Client: A phenylalanine stands out midway along this target, the small subunit of bacterial exodeoxyribonuclease 7, and I have an 80-residue minibinder designed to cover it.

Target: MTKPAKPNDLTFETSLGKLESIVKKLESGELTLEDSVKAFEEGVELAQFCSKKLEEAEKKVEILISKNGTLTKETFTA

Starting binder: PSLIEEIVEAAEELAEKFEELRELIEELKETEDEEEEERTEEEIMAVMIKILRIMVKLFRLEEELLKEIAEGGGEEEASQ

The two are predicted to dock like this:
Amino acid sequence: MTKPAKPNDLTFETSLGKLESIVKKLESGELTLEDSVKAFEEGVELAQFCSKKLEEAEKKVEILISKNGTLTKETFTA
Amino acid sequence: PSLIEEIVEAAEELAEKFEELRELIEELKETEDEEEEERTEEEIMAVMIKILRIMVKLFRLEEELLKEIAEGGGEEEASQ
């Protein structure tokens, strides 16, 4: 069955793919402004989810960078 | 241009597009003419598309950067 925990890679990549699909839907010109705003809001939520996943991965990578002796972390913390 | 420079540049563009969107929404509230309203709505939709495209670009760039660091960190020591 498909109840196991979802892999992080699947969650990020599928969310990004859905974001791209929303962009294509908006580009079609078939949506009213109201429906376009709803699609945009969904896209922003997906983007926030993607951003959170990347921040978690970035923190793990920062530990590796610090162990190599140079810190440039402030250029990465958006 | 490095991946980091591309990411910063795209993030700045994203912030600019959100400001443009806010301005267009304010303009829409003031519009009384149907032709101007329709034009402003089209501009809003175009800016929303740009915002989402920039977000996609940012996430792909950040993913590529993290992948490179995780795979090849030994060659690109940023020590010094």

How do they meet?

Consultant: That phenylalanine is the target's F40, and the binder surrounds it with L21, M48, I51 and L52. The binder's second helix makes most of the contacts, lying along a hydrophobic strip of the target's helices edged by the glutamates E13, E20 and E27. All structures and binding effects here come from computation, with nothing measured. Each variant is compared with the parent, the best design up to that point.

Client: What does F59→L do in the binder?

Consultant: It is predicted to bind better, and becomes the parent. In the second helix, F59 lies against the target's F12, L16, L19, A47, C50, S51 and L54. Leucine gives up L19 and L54 but keeps the rest, while binder M55 gains the target's V44. The smaller side chain may let the helices settle together more comfortably.

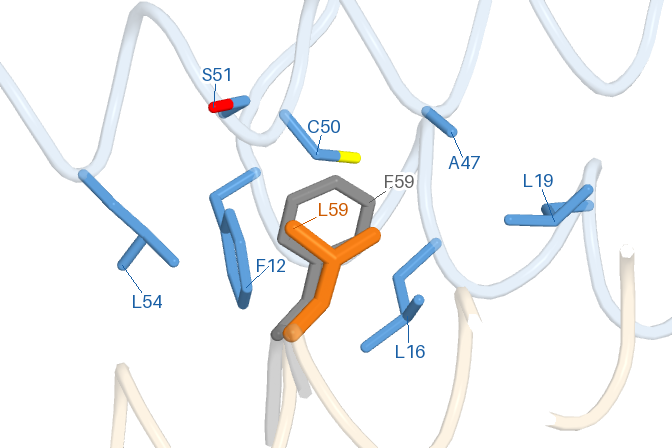
F59→L beside the target's F12, L16, A47 and C50, with the old side chain gray, the new one orange and target residues blue. Only one of the repeated predictions is pictured each time, with dashes for its possible hydrogen bonds; the discussion ignores those that don't recur across predictions.

Client: And L66→I?

Consultant: That is predicted to be neutral, so the parent stays. Late in the second helix, either isomer rests on the target's L54 and E58, suggesting that branching matters little here.

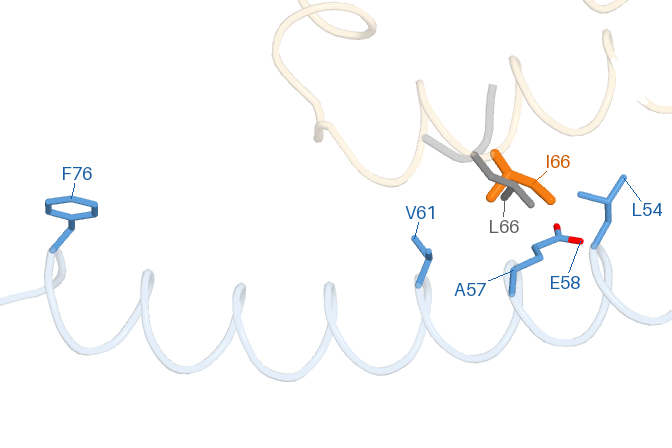
L66→I with the target's L54, A57, E58 and V61.

Client: How about L21→F/E41→L/L52→V/L66→A?

Consultant: It scores far below the parent. No reliable binding arrangement emerges, so only the old contacts can be described: L21 with the target's F40, E41 with L33, L66 with L54 and E58, and L52 nestled among L19, V23, F40 and G43. Valine could leave a hollow at that central site, but none of these replacements is tested alone.

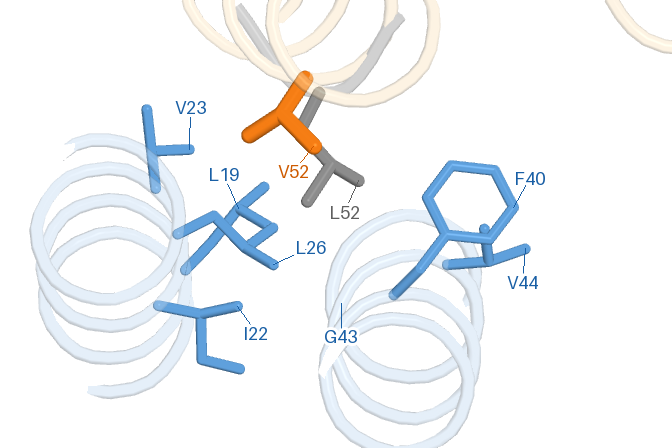
L52→V, with the variant laid onto the earlier design's pose, among the target's L19, V23, F40 and G43.

Client: What happens with R60→A?

Consultant: Predicted binding is weaker. The arginine forms a salt bridge with the target's E20, whereas alanine is uncharged and makes no lasting contact. Binder L66 picks up the target's V61, apparently too little to offset the lost charge pair.

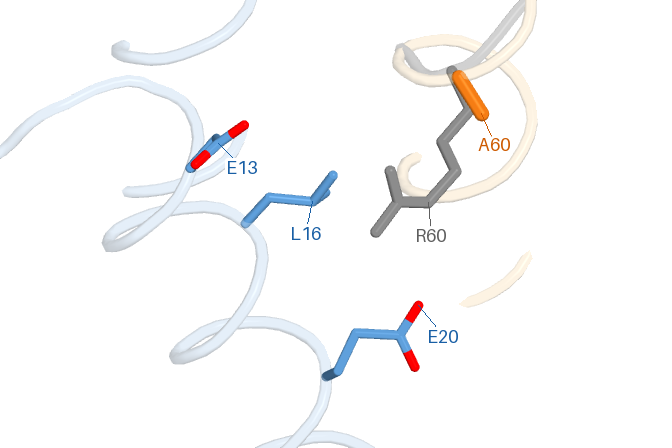
R60→A with the target's E13, L16 and E20.

Client: Take E41→I/L52→Q/R53→Y/L66→I.

Consultant: This is predicted to be strongly deleterious. Its placement on the target is too uncertain to read new contacts. Glutamine would bring a polar amide into L52's hydrophobic site, and tyrosine cannot reproduce R53's salt bridge to the target's E27. Either could hurt, while E41→I, beside the target's L33, is harder to judge; L66→I alone is neutral.

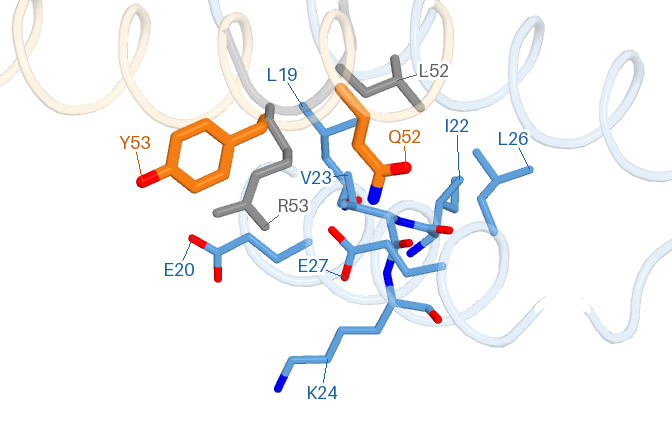
L52→Q and R53→Y, with the variant laid onto the earlier design's pose, near the target's L19, V23 and E27.

Client: What about M45→W?

Consultant: It is predicted to bind far worse. Methionine fits against the target's L33 and S36; tryptophan meets S36 and V37 instead, and the binder shifts. Binder F18 and L21 lose the target's F40, and binder E41 loses L33. The rigid double ring seems too bulky to fit without disturbing its neighbours.

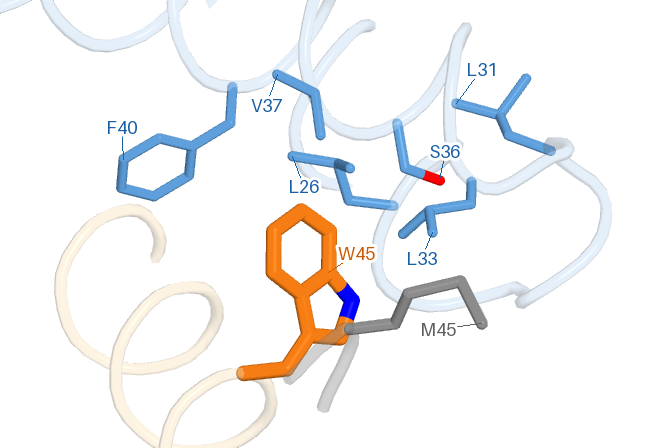
M45→W with the target's L33, S36, V37 and F40.

Client: And K67→A?

Consultant: The variant scores level with the parent and is not kept. Neither side chain holds a contact with the target, so this second-helix position probably contributes little.

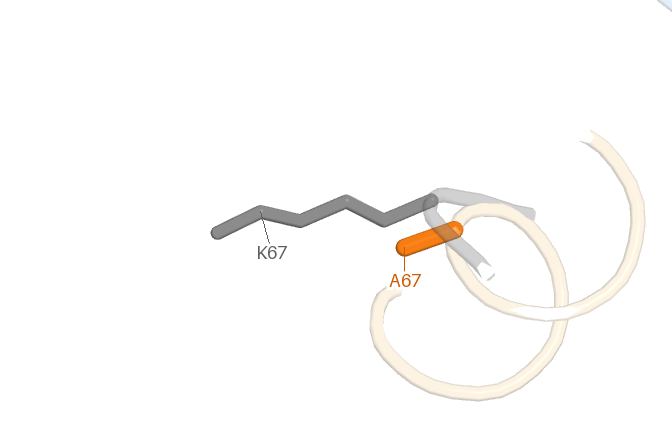
K67→A, with no target residue near enough to draw.

Client: How does M48→F/V56→Y/R60→I/L66→Y fare?

Consultant: It scores below the parent. F48 retains the target's S36, V37 and F40, and Y56 retains L16, L19 and E20, adding a hydrogen bond to E20. Y66 trades the target's L54 and E58 for P7, A57 and V61. I60 only grazes the target's L16, and the E20 salt bridge is gone. That loss echoes R60→A and is a plausible cause, though the aromatics may contribute.

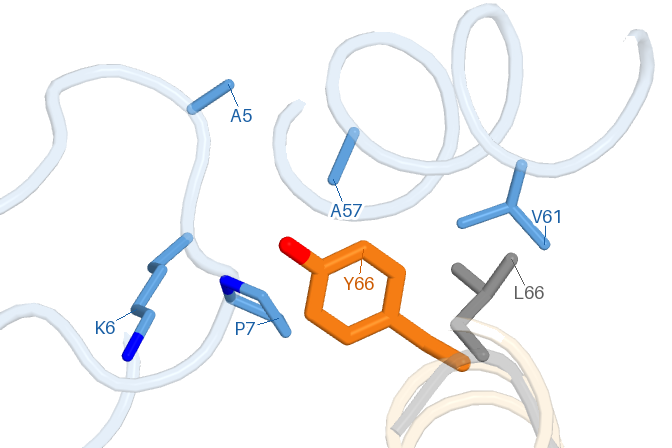
L66→Y, with the old binder laid onto the new pose, near the target's P7, A57 and V61.

Client: What comes of E41→K/R53→K/V56→I/L66→I?

Consultant: Predicted binding is stronger, and all these replacements pass into the new parent. The partners on the target are unchanged: L33 for K41, V23 and the E27 salt bridge for K53, L16, L19 and E20 for I56, and L54 and E58 for I66. Isoleucine may fill the space at 56 better, and K41 may suit an acidic target, but the contacts do not explain the gain.

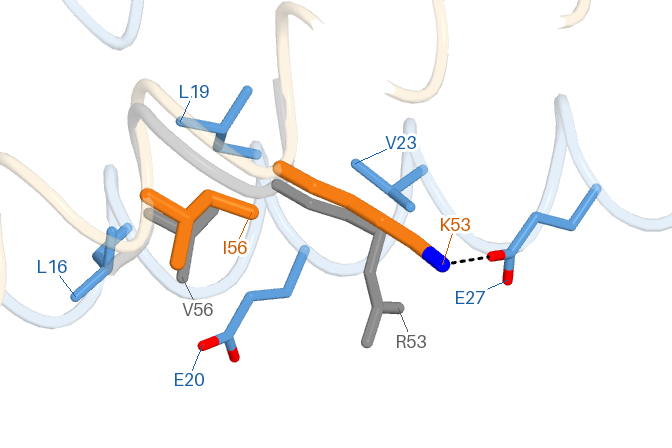
V56→I and R53→K with the target's L16, L19, E20, V23 and E27.

Client: What is the effect of E38→R?

Consultant: It is predicted to be neutral, leaving the parent in place. Neither residue engages the target from this spot in the second helix. Binder R60 loses a contact with the target's L16, at no evident cost.

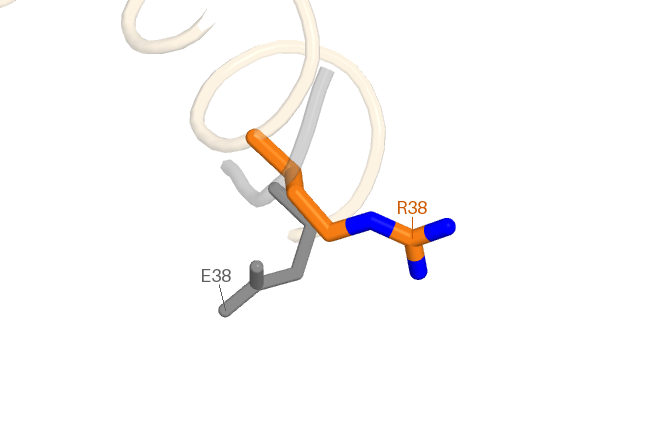
E38→R, with no target residue within drawing range.

Client: Consider K41→E/M55→I/L59→D/I69→L.

Consultant: Predicted binding is much weaker. D59 touches the target's F12, L16 and L54 but loses A47, C50 and S51. I55 loses the target's V44, and binder L52 loses L19. Position 41 still meets the target's L33, while L69 and E62 settle against V61 and L54 respectively. Burying aspartate's charge in a hydrophobic pocket is the likeliest problem, though it is not isolated.

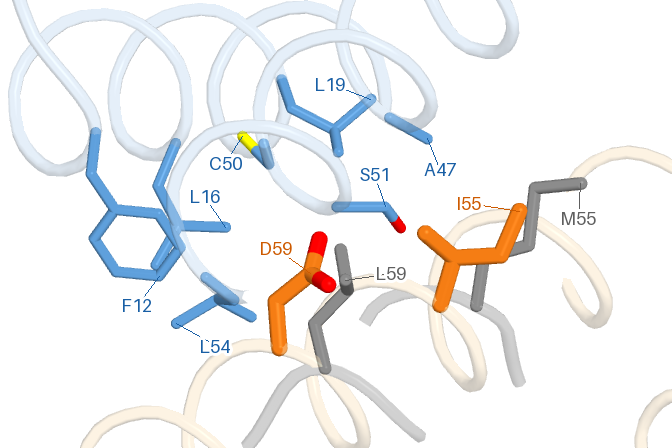
L59→D and M55→I with the target's F12, L16, A47, C50 and L54.

Client: And I49→L/L52→M/K53→Y/E62→F?

Consultant: That variant scores far below the parent. L49 adds the target's V23 to L26 and E27, and M52 swaps L19 for I22. Y53 offers the target's E27 a hydrogen bond in place of a salt bridge. F62, like the glutamate, only brushes the target's L54, which binder E63 now loses. The missing charge pair and rearranged central packing could both matter.

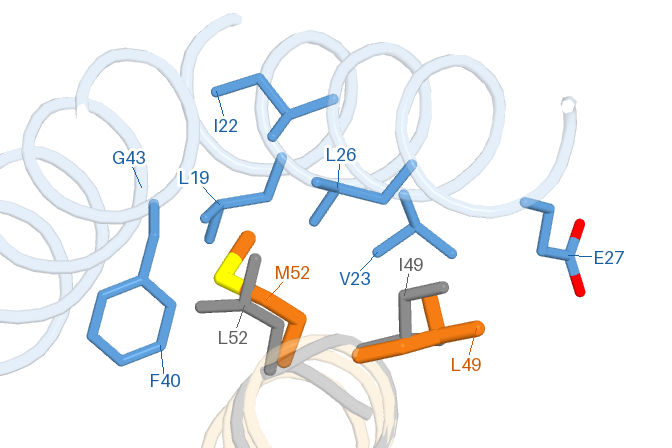
L52→M and I49→L with the target's L19, I22, V23, L26 and F40.

Client: How does M55→Y compare?

Consultant: Predicted binding is about the same, so methionine stays. Tyrosine covers the same target residues, V44 and A47. There is apparently room for a ring here, but no reward for it.

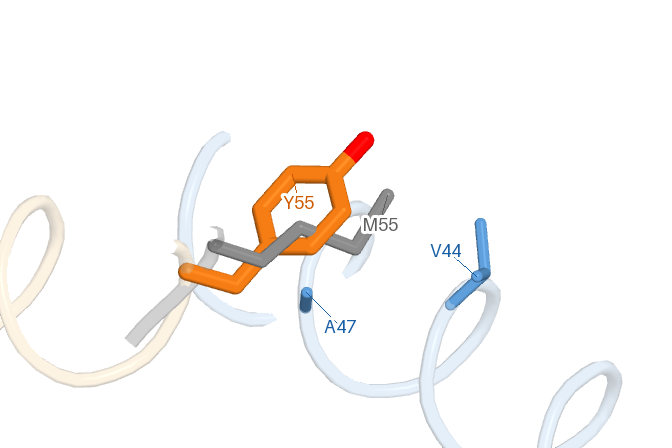
M55→Y with the target's V44 and A47.

Client: What about M45→F/I49→L/A70→L/Q80→A?

Consultant: The combination is predicted to be highly deleterious. F45 keeps the target's L33 and S36 and adds T32, while L49 exchanges L26 for V23. L70 meets the target's V61 as alanine does, position 80 in the tail stays unengaged, and binder E63 loses the target's L54. A ring at 45 recalls the tryptophan result, but I49→L also recurs from a poorly scoring variant, so either may be responsible.

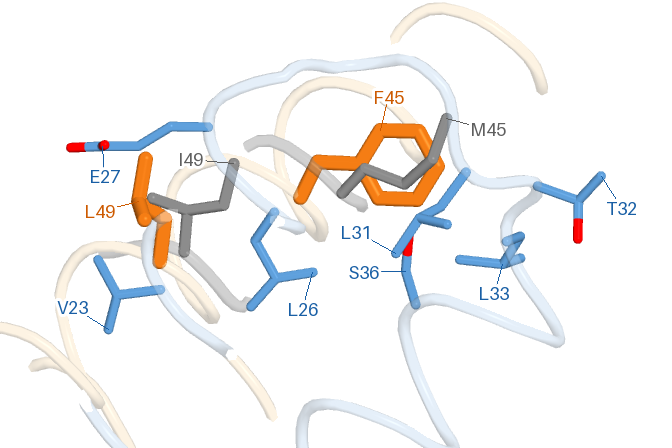
M45→F and I49→L with the target's V23, L26, T32, L33 and S36.

Client: Suppose the variant is L21→Q/L28→K/L52→F/E63→R.

Consultant: It is predicted to bind much worse. In the first helix, Q21 loses the target's F40, and K28 loses leucine's faint touch on L33. F52 leaves the target's L19 for I22 and L26, while binder M48, I51 and M55 lose V37, F40 and V44 respectively. R63 gives up the target's L54 but forms a salt bridge with E13, and binder K53 lies closer against E27. I infer that disrupted central packing outweighs the new charge pair.

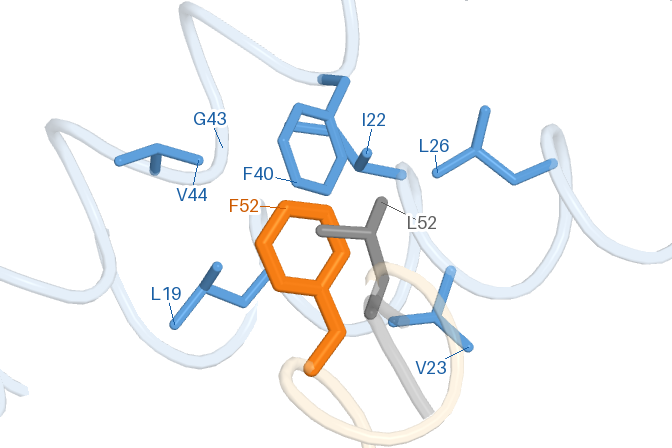
L52→F among the target's L19, I22, V23, L26, F40 and G43.

Client: Where does I49→K/M55→L/E62→L/I69→W stand?

Consultant: It scores well below the parent, by a large margin. L62 and W69 firm up marginal contacts, the former with the target's L54 and the latter with V61 and I65. However, L55 loses the target's V44, binder L52 loses L19, and K49 puts a charge beside hydrophobic L26, albeit also near E27. Gains at the end of the interface seemingly cannot repay losses in the middle.

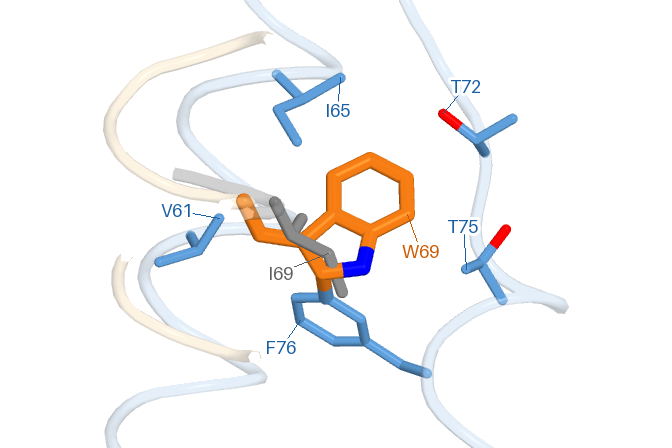
I69→W with the target's V61, I65, T72 and F76.

Client: And M45→I/E63→K/Q80→N?

Consultant: This is predicted to be beneficial, and becomes the parent. E63 sits near the target's like-charged E13; lysine turns that into a salt bridge while keeping F12 and L54. I45 preserves contact with the target's L33 and S36, and N80 stays clear of the interface. The charge reversal is the most natural explanation, but it is not isolated, and arginine makes the same bridge in a much lower-scoring variant.

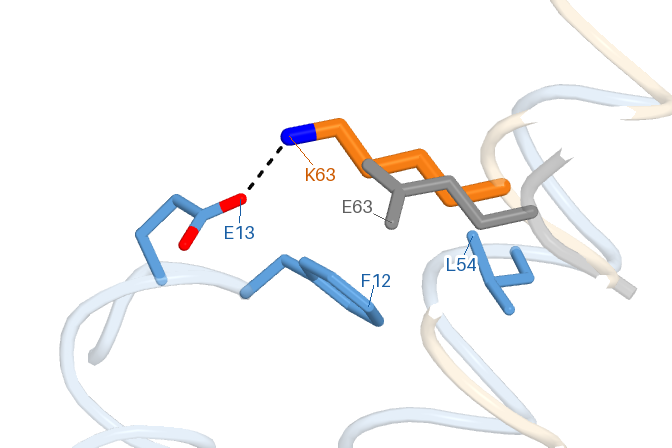
E63→K with the target's F12, E13 and L54.

Client: What does I25→F do?

Consultant: It scores about even with the parent and is not adopted. From the first helix, phenylalanine reaches the target's V37, where isoleucine has no stable contact. An extra contact evidently need not improve predicted binding.

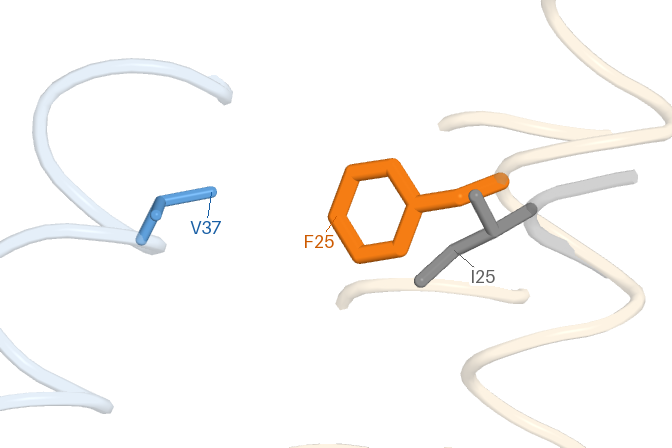
I25→F with the target's V37.

Client: Which design is best overall?

Consultant: The one carrying E41→K/M45→I/R53→K/V56→I/F59→L/E63→K/L66→I/Q80→N. It is predicted to bind far better than the starting design, with a confidently modelled interface.

Final binder: PSLIEEIVEAAEELAEKFEELRELIEELKETEDEEEEERTKEEIIAVMIKILKIMIKLLRLEKELIKEIAEGGGEEEASN

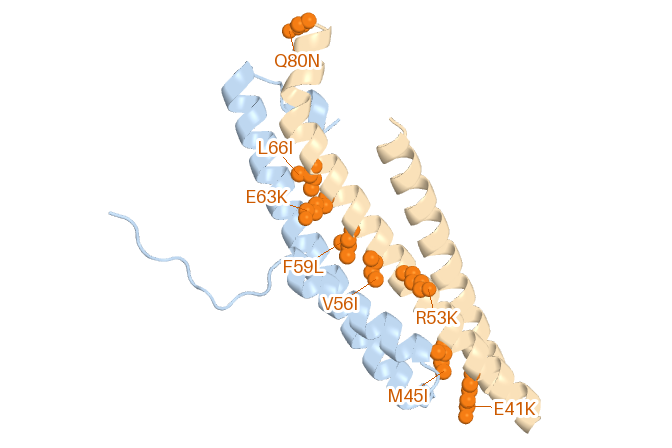
The whole final complex, with the target pale blue, the binder pale orange and side chains that differ from the start as orange spheres.

Client: So what does this target want from a binder?

Consultant: The predictions favor a helix of mostly medium-sized hydrophobic side chains. Binder M48, I51 and L52 enclose the target's F40, helped by F18 and L21 from the first helix. I45 and I49 cover the target's L33 and L26, M55 covers V44 and A47, and I56 and L59 lie against L16, with leucine preferred to phenylalanine at 59. I66, I69 and A70 continue along the target's L54 and V61.

Along the edge, they favor positive charges: binder K53, R60 and K63 facing the target's E27, E20 and E13 respectively. Only R60's value is tested alone.

They disfavor tryptophan at binder position 45 and losing the arginine at 60. With less certainty, since these come in combinations, they also disfavor phenylalanine at 45, aspartate at 59, tyrosine at 53 and replacing I49 or L52. The single replacements at 25, 38, 55, 66 and 67 leave predicted binding essentially unchanged, so a snug hydrophobic centre and matched edge charges appear to count for more than added bulk.